Design review of a nanobody against a SnoaL-like protein

The target is a SnoaL-like domain-containing protein from a Rhodobiaceae bacterium: MSDNDEDIDIIKKLHNKYFELLSDNNMDELENLFSYPSAFKGFLNEIDIASDREDLKRVYEKLVSSAPQSDLDANITTSTELKNSIPYKLRDDTYVIIMEYSQYKEDKSEFFTGRACYLFTRSDDDWKISGVF

The starting nanobody is: QVQLVESGGGLVQAGGSLRLSCAASGITGNFLLMAWYRQDPGKQRALVARIGFLGSTYYDDSVKGRFTISRDNAKNTVHLQMNSLKPEDTAVYYCNAFRFIRREHYWGQGTQVTVSS

The two are predicted to dock like this:
Amino acid sequence: MSDNDEDIDIIKKLHNKYFELLSDNNMDELENLFSYPSAFKGFLNEIDIASDREDLKRVYEKLVSSAPQSDLDANITTSTELKNSIPYKLRDDTYVIIMEYSQYKEDKSEFFTGRACYLFTRSDDDWKISGVF
Amino acid sequence: QVQLVESGGGLVQAGGSLRLSCAASGITGNFLLMAWYRQDPGKQRALVARIGFLGSTYYDDSVKGRFTISRDNAKNTVHLQMNSLKPEDTAVYYCNAFRFIRREHYWGQGTQVTVSS
């Protein structure tokens, strides 16, 4: 297995762990997956920076609060499907994952398709998430 | 696994107050968002108030200035202080929490609030 294949496997596992922890609302463990500072955009009006573990909680609350009302409306039952997760090497210590996803109504009709970008950096042989866009 | 249990409902005269409480269990960590909804017979549940982990709030216009949502992260509870109650506030009130990324909502069983004139 090449060094690139090993890095890609680690980064994909880290990305999967990220979604697992978000799904369980496990912010304490989620904070361990990030380097600090980390940059965020998504639905935010401006780029925000999480400076440390406590700041990450603030950023995520702001991110969720900025979501479209259709995401927050409990009368709409939806699901999210992660369709593609494509890693791109920028440098030996830097990868990006471009993720495509679709969101569905309760009747399984698709109502949204989007993309998100995840930045991964390595320090001291330890891969971390450094940005979410 | 996740359980939300409401308490504090009941019968009160118009102008009175009630404090609703909801205790969450069966979770790892805290919910990022929690809310109170109300349901009138034959209608969908309607959002009354929502609160984030760090205390950001949203209120339906009909309850602004009268209701206050709050949470205690150490006890994993959320509360709705309902003041200046009106007969129109009569409904079943539900505690709600959701997981943002999966859009899954967890609901309590509801607590009846009845405001008599």

The site is largely helical. Target Leu22, Val64, Ala67 and Leu72 offer hydrophobic surface, bordered by the acidic Asp24, Glu61 and Asp71. The binder's CDR2 lies against target Glu61, its CDR3 spans from target Leu22 to Asp71, and its framework meets the target loop at Ala74 and Asn75. Numbering is sequential along each chain and follows no antibody scheme. All structures and binding effects described here are computed, not measured.

The starting design is the first incumbent, meaning the best design so far, on which each mutant is built. Asn30→Phe changes a CDR1 residue that only grazes target Asn25. Predicted affinity is essentially unchanged, and the incumbent stays. The ring merely brushes target Asp24 and Asn25, so it probably buries little surface.

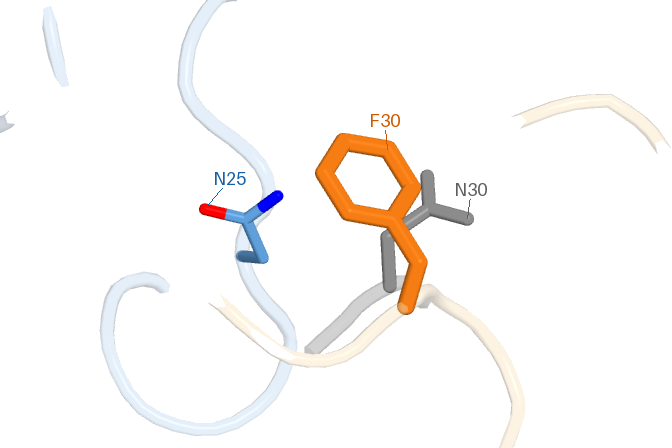
Asn30→Phe near target Asn25, with the old binder laid onto the new pose, the old side chain gray, the new one orange and the target blue. Throughout, dashed lines are the polar contacts of just the one model drawn; some don't hold up in repeat predictions, and the text doesn't count them.

Ser56→Tyr replaces a CDR2 serine that hydrogen-bonds to target Glu61. The change is predicted to be tolerated, without gain, and is not kept. Tyrosine packs against Glu61 and has a backbone hydrogen bond to it, apparently an even trade.

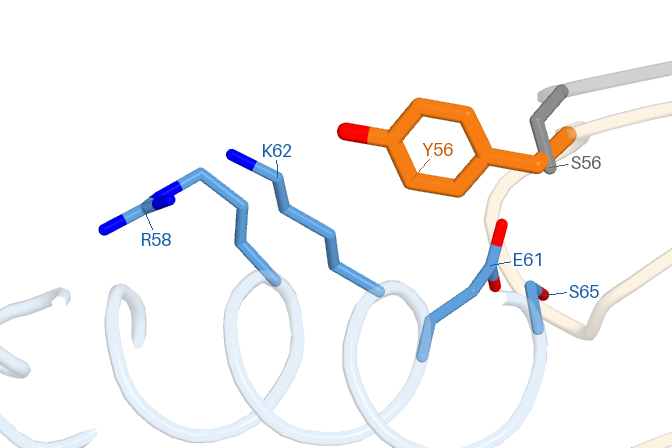
Ser56→Tyr with target Arg58, Glu61, Lys62 and Ser65.

Gly55→Asp alters the neighboring binder residue, whose backbone bonds to target Glu61. It is computed to be neutral and is set aside. The aspartate loses that bond and hardly reaches Glu61, while binder Phe53 gains packing on target Met27, which may compensate.

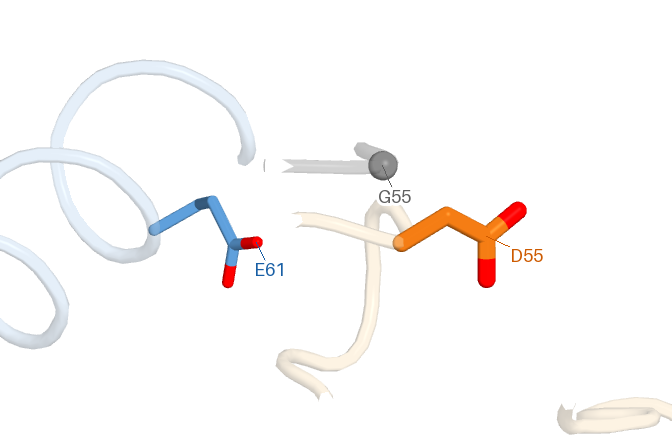
Gly55→Asp beside target Glu61.

Phe98→Tyr adds a hydroxyl to a CDR3 ring resting on target Leu72. Predicted affinity holds level, so the incumbent stands. The tyrosine touches target Val64 as well as Leu72, and binder Phe100 reaches target Leu22, but the added contacts bring no clear benefit.

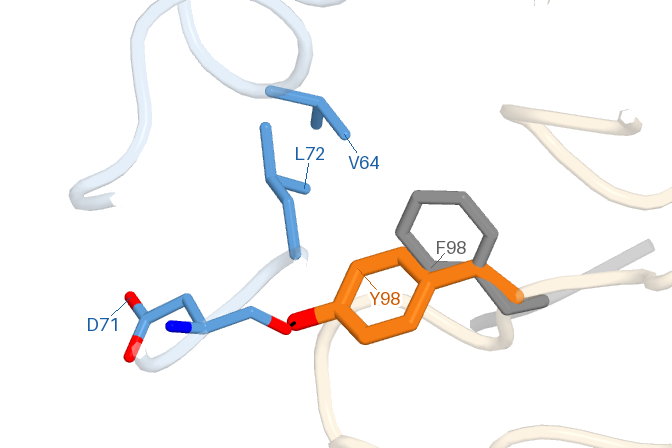
Phe98→Tyr with target Val64, Asp71 and Leu72.

Phe100→Gln puts an amide in place of a CDR3 ring that packs against target Val64 and Ala67. Predicted affinity rises, and this mutant becomes the incumbent. The glutamine lies against target Leu22 and hydrogen-bonds to its backbone and to Asn25 and Tyr60. An amide can both donate and accept hydrogen bonds, which likely suits these partners. Elsewhere, binder Phe53 and Ile101 gain packing on target Met27 and Ser23 respectively, while binder Leu33 leaves target Val64 and the backbones of binder Phe53 and Leu54 release target Glu61.

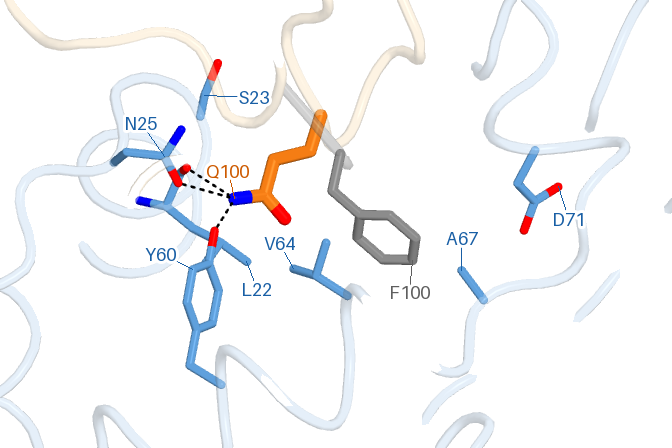
Phe100→Gln with target Leu22, Asn25, Tyr60, Val64 and Ala67.

Asn30→Ile + Phe31→Tyr + Phe53→His + Leu54→His spans CDR1 and CDR2. In the incumbent, Asn30 makes backbone hydrogen bonds with target Asp24 and Asn25, Phe31 skims Asn25, Phe53 rests on Asn25 and Met27, and Leu54 lies against Lys57 and Glu61. The set is predicted to be severely damaging and is dropped. No reliable pose emerges, so there are no new contacts to show which change is responsible.

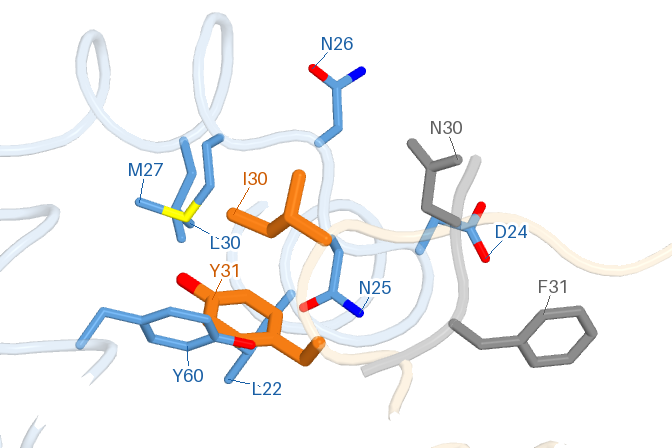
Phe31→Tyr and Asn30→Ile laid onto the earlier pose, near target Asp24, Asn25, Met27 and Tyr60.

Leu32→Ile + Arg50→Ser + Phe98→Gly + Arg103→Lys involves all three CDRs. Binder Leu32 packs against target Asn25, Tyr60 and Val64, and binder Arg50 against Leu72. Binder Phe98 grazes target Asp71, while Arg103 forms a salt bridge with that aspartate and a hydrogen bond to target Thr78. Predicted affinity falls steeply, and the incumbent is retained. The mutant cannot be placed with confidence. Shrinking two large side chains may remove support, though no change is tested separately.

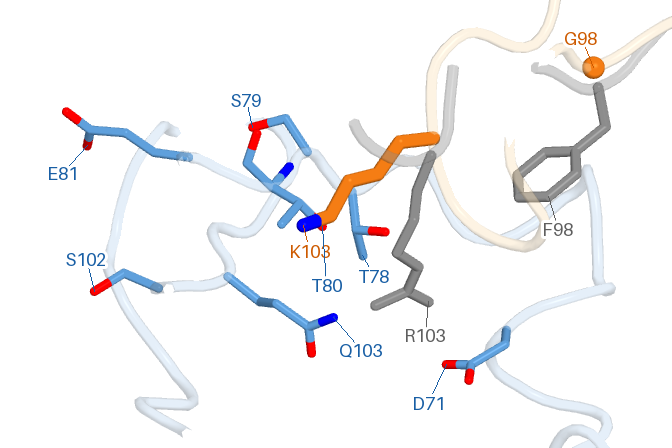
Arg103→Lys and Phe98→Gly laid onto the earlier pose, near target Asp71, Thr78, Thr80 and Gln103.

Phe31→Tyr, taken alone, modifies the CDR1 ring that lightly touches target Asn25. It is computed to be strongly unfavorable and is discarded. There is no dependable pose, and so slight a contact does not explain the loss, although the hydroxyl may be hard to accommodate near the target's hydrophobic residues. This change could have been enough to sink the earlier mutant that contained it.

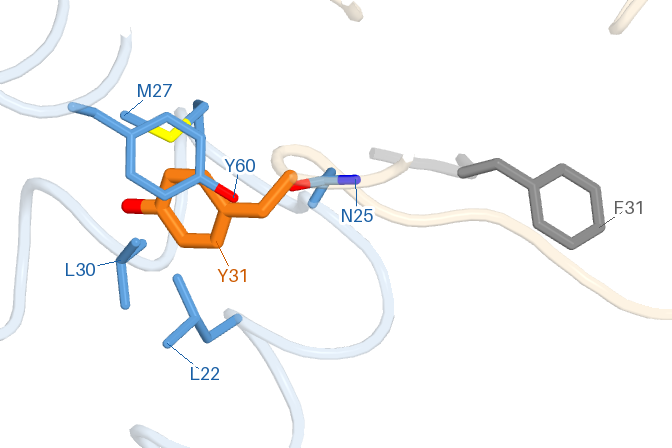
Phe31→Tyr laid onto the earlier pose, with target Leu22, Asn25, Met27, Leu30 and Tyr60.

Phe53→Lys puts a flexible, charged side chain where a CDR2 ring covers target Asn25 and Met27. Predicted affinity falls sharply, and the incumbent keeps its phenylalanine. The mutant's pose is uncertain, but this incumbent may depend on the ring's packing against Met27.

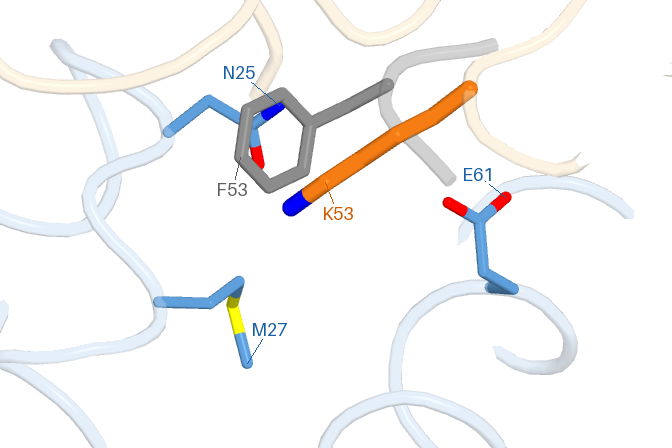
Phe53→Lys with target Asn25, Met27 and Glu61.

Asn30→Phe + Phe53→Lys + Phe98→Tyr + Gln100→Phe combines three earlier changes with a reversion. Beforehand, binder Asn30 bonds through its backbone to target Asp24 and Asn25, Phe53 covers Asn25 and Met27, Phe98 brushes Asp71, and Gln100 bonds to Leu22, Asn25 and Tyr60. The combination is predicted to be highly advantageous and becomes the incumbent.

The pose shifts. Binder Phe30 packs against target Met27, Lys57 and Tyr60 and keeps a backbone bond to Asn25, while the Lys53 backbone bonds to target Glu61. Binder Tyr98 lies on target Asp71 and Leu72 and hydrogen-bonds to the Asp71 backbone, and Phe100 covers target Val64, Ala67, Asp71 and Leu72. Binder Thr28 gains a backbone bond to target Asn25, and Phe31 settles on Leu22 and Asn25. In exchange, binder Leu32 and Leu33 lose packing on target Val64 and Leu72 respectively, and Arg99 loses its salt bridge to target Asp24. Broader aromatic packing plausibly outweighs these losses, but no single change can take the credit. On earlier incumbents two were neutral, one was very damaging and glutamine beat phenylalanine, so their effects appear to depend on context.

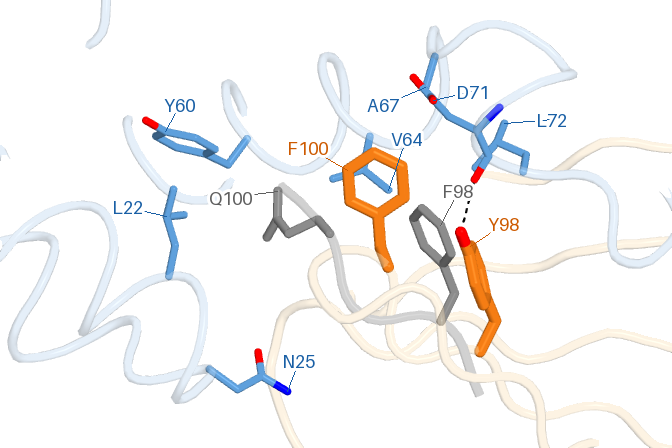
Gln100→Phe and Phe98→Tyr with target Leu22, Asn25, Tyr60, Val64, Ala67, Asp71 and Leu72.

Arg50→Asn + Gly52→Ser + Gly55→Ser + Tyr98→Asn introduces small polar side chains. Binder Arg50 packs against target Leu72 and bonds to its backbone, and Tyr98 engages Asp71 and Leu72. Binder Gly52 just reaches target Glu61, to which Gly55 makes a backbone bond. The mutant is computed to be very unfavorable and is not adopted. With no trustworthy pose, lost cover over Leu72 is only one possible cause.

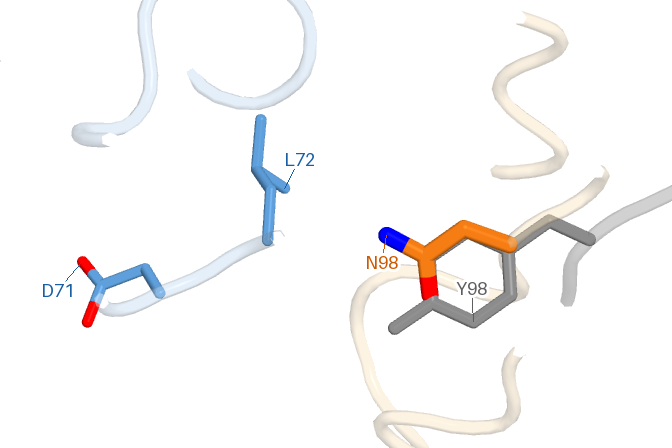
Tyr98→Asn with target Asp71 and Leu72.

Arg102→Tyr replaces a CDR3 arginine that bonds to the backbone of target Ser23 and forms a salt bridge with Asp24. A large fall in predicted affinity follows, so arginine stays. No convincing pose is found. A neutral ring cannot reproduce the charge pairing, which may account for the loss.

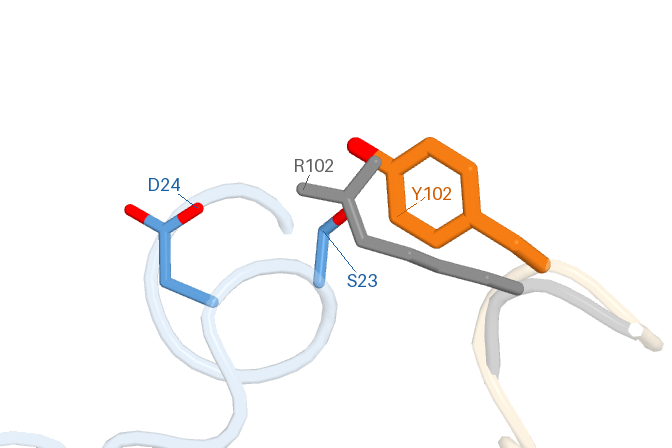
Arg102→Tyr laid onto the earlier pose, beside target Ser23 and Asp24.

Ile101→Phe enlarges a CDR3 side chain lying against target Leu22 and Ser23. The change is computed to be favorable and is carried forward. The ring keeps Leu22 and now reaches target Val64, while binder Phe31 gives up its own contact with that valine. The longer side chain probably bridges the two hydrophobic residues better than isoleucine can.

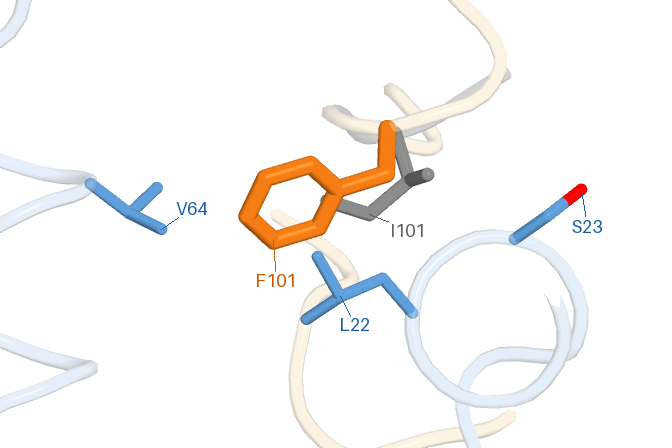
Ile101→Phe with target Leu22, Ser23 and Val64.

Phe31→Leu alters a binder residue that now sits among target Leu22, Asn25, Met27, Leu30 and Tyr60. Predicted affinity falls, leaving the incumbent in place. Leucine keeps the backbone bond to Asn25 and the packing on Met27 and Tyr60, but no longer packs against Leu22, Asn25 or Leu30. Contacts also rearrange at binder Leu54, Tyr98 and Arg103. The smaller side chain likely underfills this hydrophobic patch.

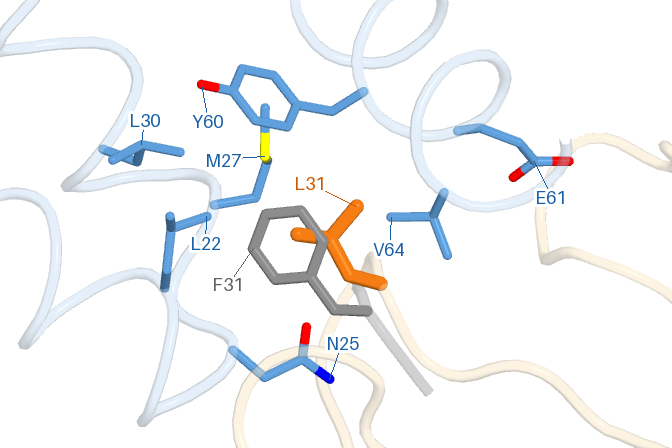
Phe31→Leu with target Leu22, Asn25, Met27, Leu30 and Tyr60.

Phe30→Lys + Lys53→Phe + Leu54→Glu + Tyr98→Leu redistributes rings and charges. Binder Phe30 rests on target Met27 and Lys57, and Leu54 on Lys57 and Glu61. The backbones of binder Lys53 and Leu54 bond to target Glu61, and Tyr98 holds target Asp71 and Leu72. The set is predicted to be heavily damaging and is rejected. In a shifted pose, binder Lys30 makes only a backbone bond to target Asn25, Glu54 lies against target Glu61, and Phe53 and Leu98 scarcely meet the target. Binder Thr28 and Phe31 also lose contacts, despite gains at Leu32, Leu33 and Tyr37. Reduced aromatic packing and the meeting of two acidic side chains may both contribute.

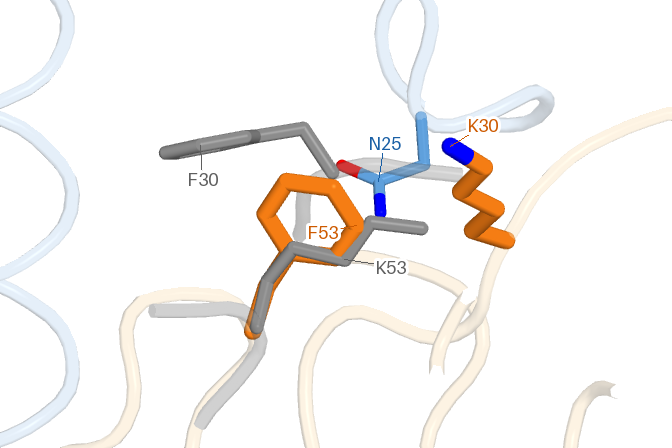
Phe30→Lys and Lys53→Phe near target Asn25, with the old binder laid onto the new pose.

Phe30→Tyr + Phe31→Ile + Gly52→Pro + His105→Tyr alters both CDR1 rings that lie against target Met27, the glycine at the edge of target Glu61, and a CDR3 histidine resting on target Ala74. Predicted affinity falls far below the incumbent's, and none of the changes is kept. The pose is too uncertain to interpret. Losing Phe31 is a reasonable suspect given the single changes there, though proline could also distort CDR2.

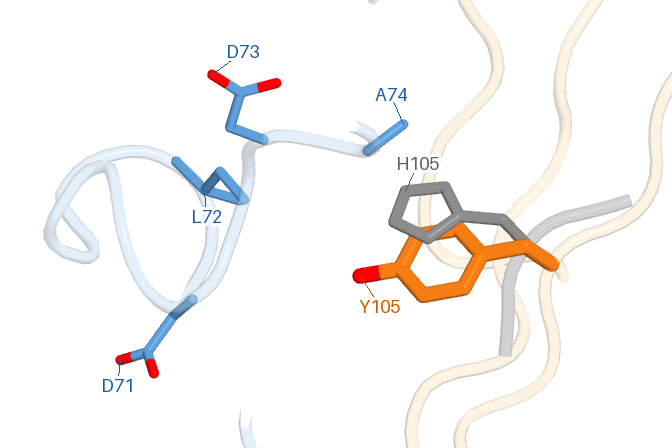
His105→Tyr laid onto the earlier pose, with target Asp71, Leu72, Asp73 and Ala74.

The best design overall carries Asn30→Phe + Phe53→Lys + Phe98→Tyr + Ile101→Phe. Its interface is confidently modelled, and its predicted affinity is far above that of the start: QVQLVESGGGLVQAGGSLRLSCAASGITGFFLLMAWYRQDPGKQRALVARIGKLGSTYYDDSVKGRFTISRDNAKNTVHLQMNSLKPEDTAVYYCNAYRFFRREHYWGQGTQVTVSS

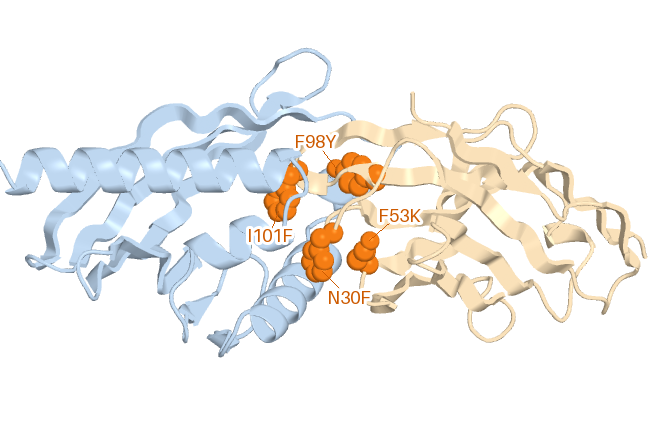
The final complex, with the target pale blue, the binder pale orange and the side chains that differ from the start as orange spheres.

The predictions favor a binder that lays aromatic rings across this target's hydrophobic surface. In CDR1, Phe30 covers target Met27 and Lys57, and Phe31 fills the patch formed by target Leu22, Met27, Leu30 and Tyr60. In CDR3, Phe101 bridges target Leu22 and Val64, Phe100 spans Val64 to Leu72, and Tyr98 combines packing with a hydrogen bond to the target Asp71 backbone. Single changes support phenylalanine most directly at binder positions 31 and 101. The residues at 30, 53, 98 and 100 are favored as a group, and glutamine is preferred at 100 in the starting background.

Around these rings, the favored design keeps polar contacts, with the CDR2 backbone from 53 to 56 bonding to target Glu61, binder Arg102 beside target Ser23, and binder Arg103 paired with target Asp71. Its framework stays against target Ala74 and Asn75. The predictions argue against tyrosine or leucine at binder position 31, tyrosine at 102, and Lys53 introduced alone alongside Gln100. Less certainly, since the evidence comes from combined changes, they also disfavor smaller side chains at 50 and 98 and an acidic one at 54.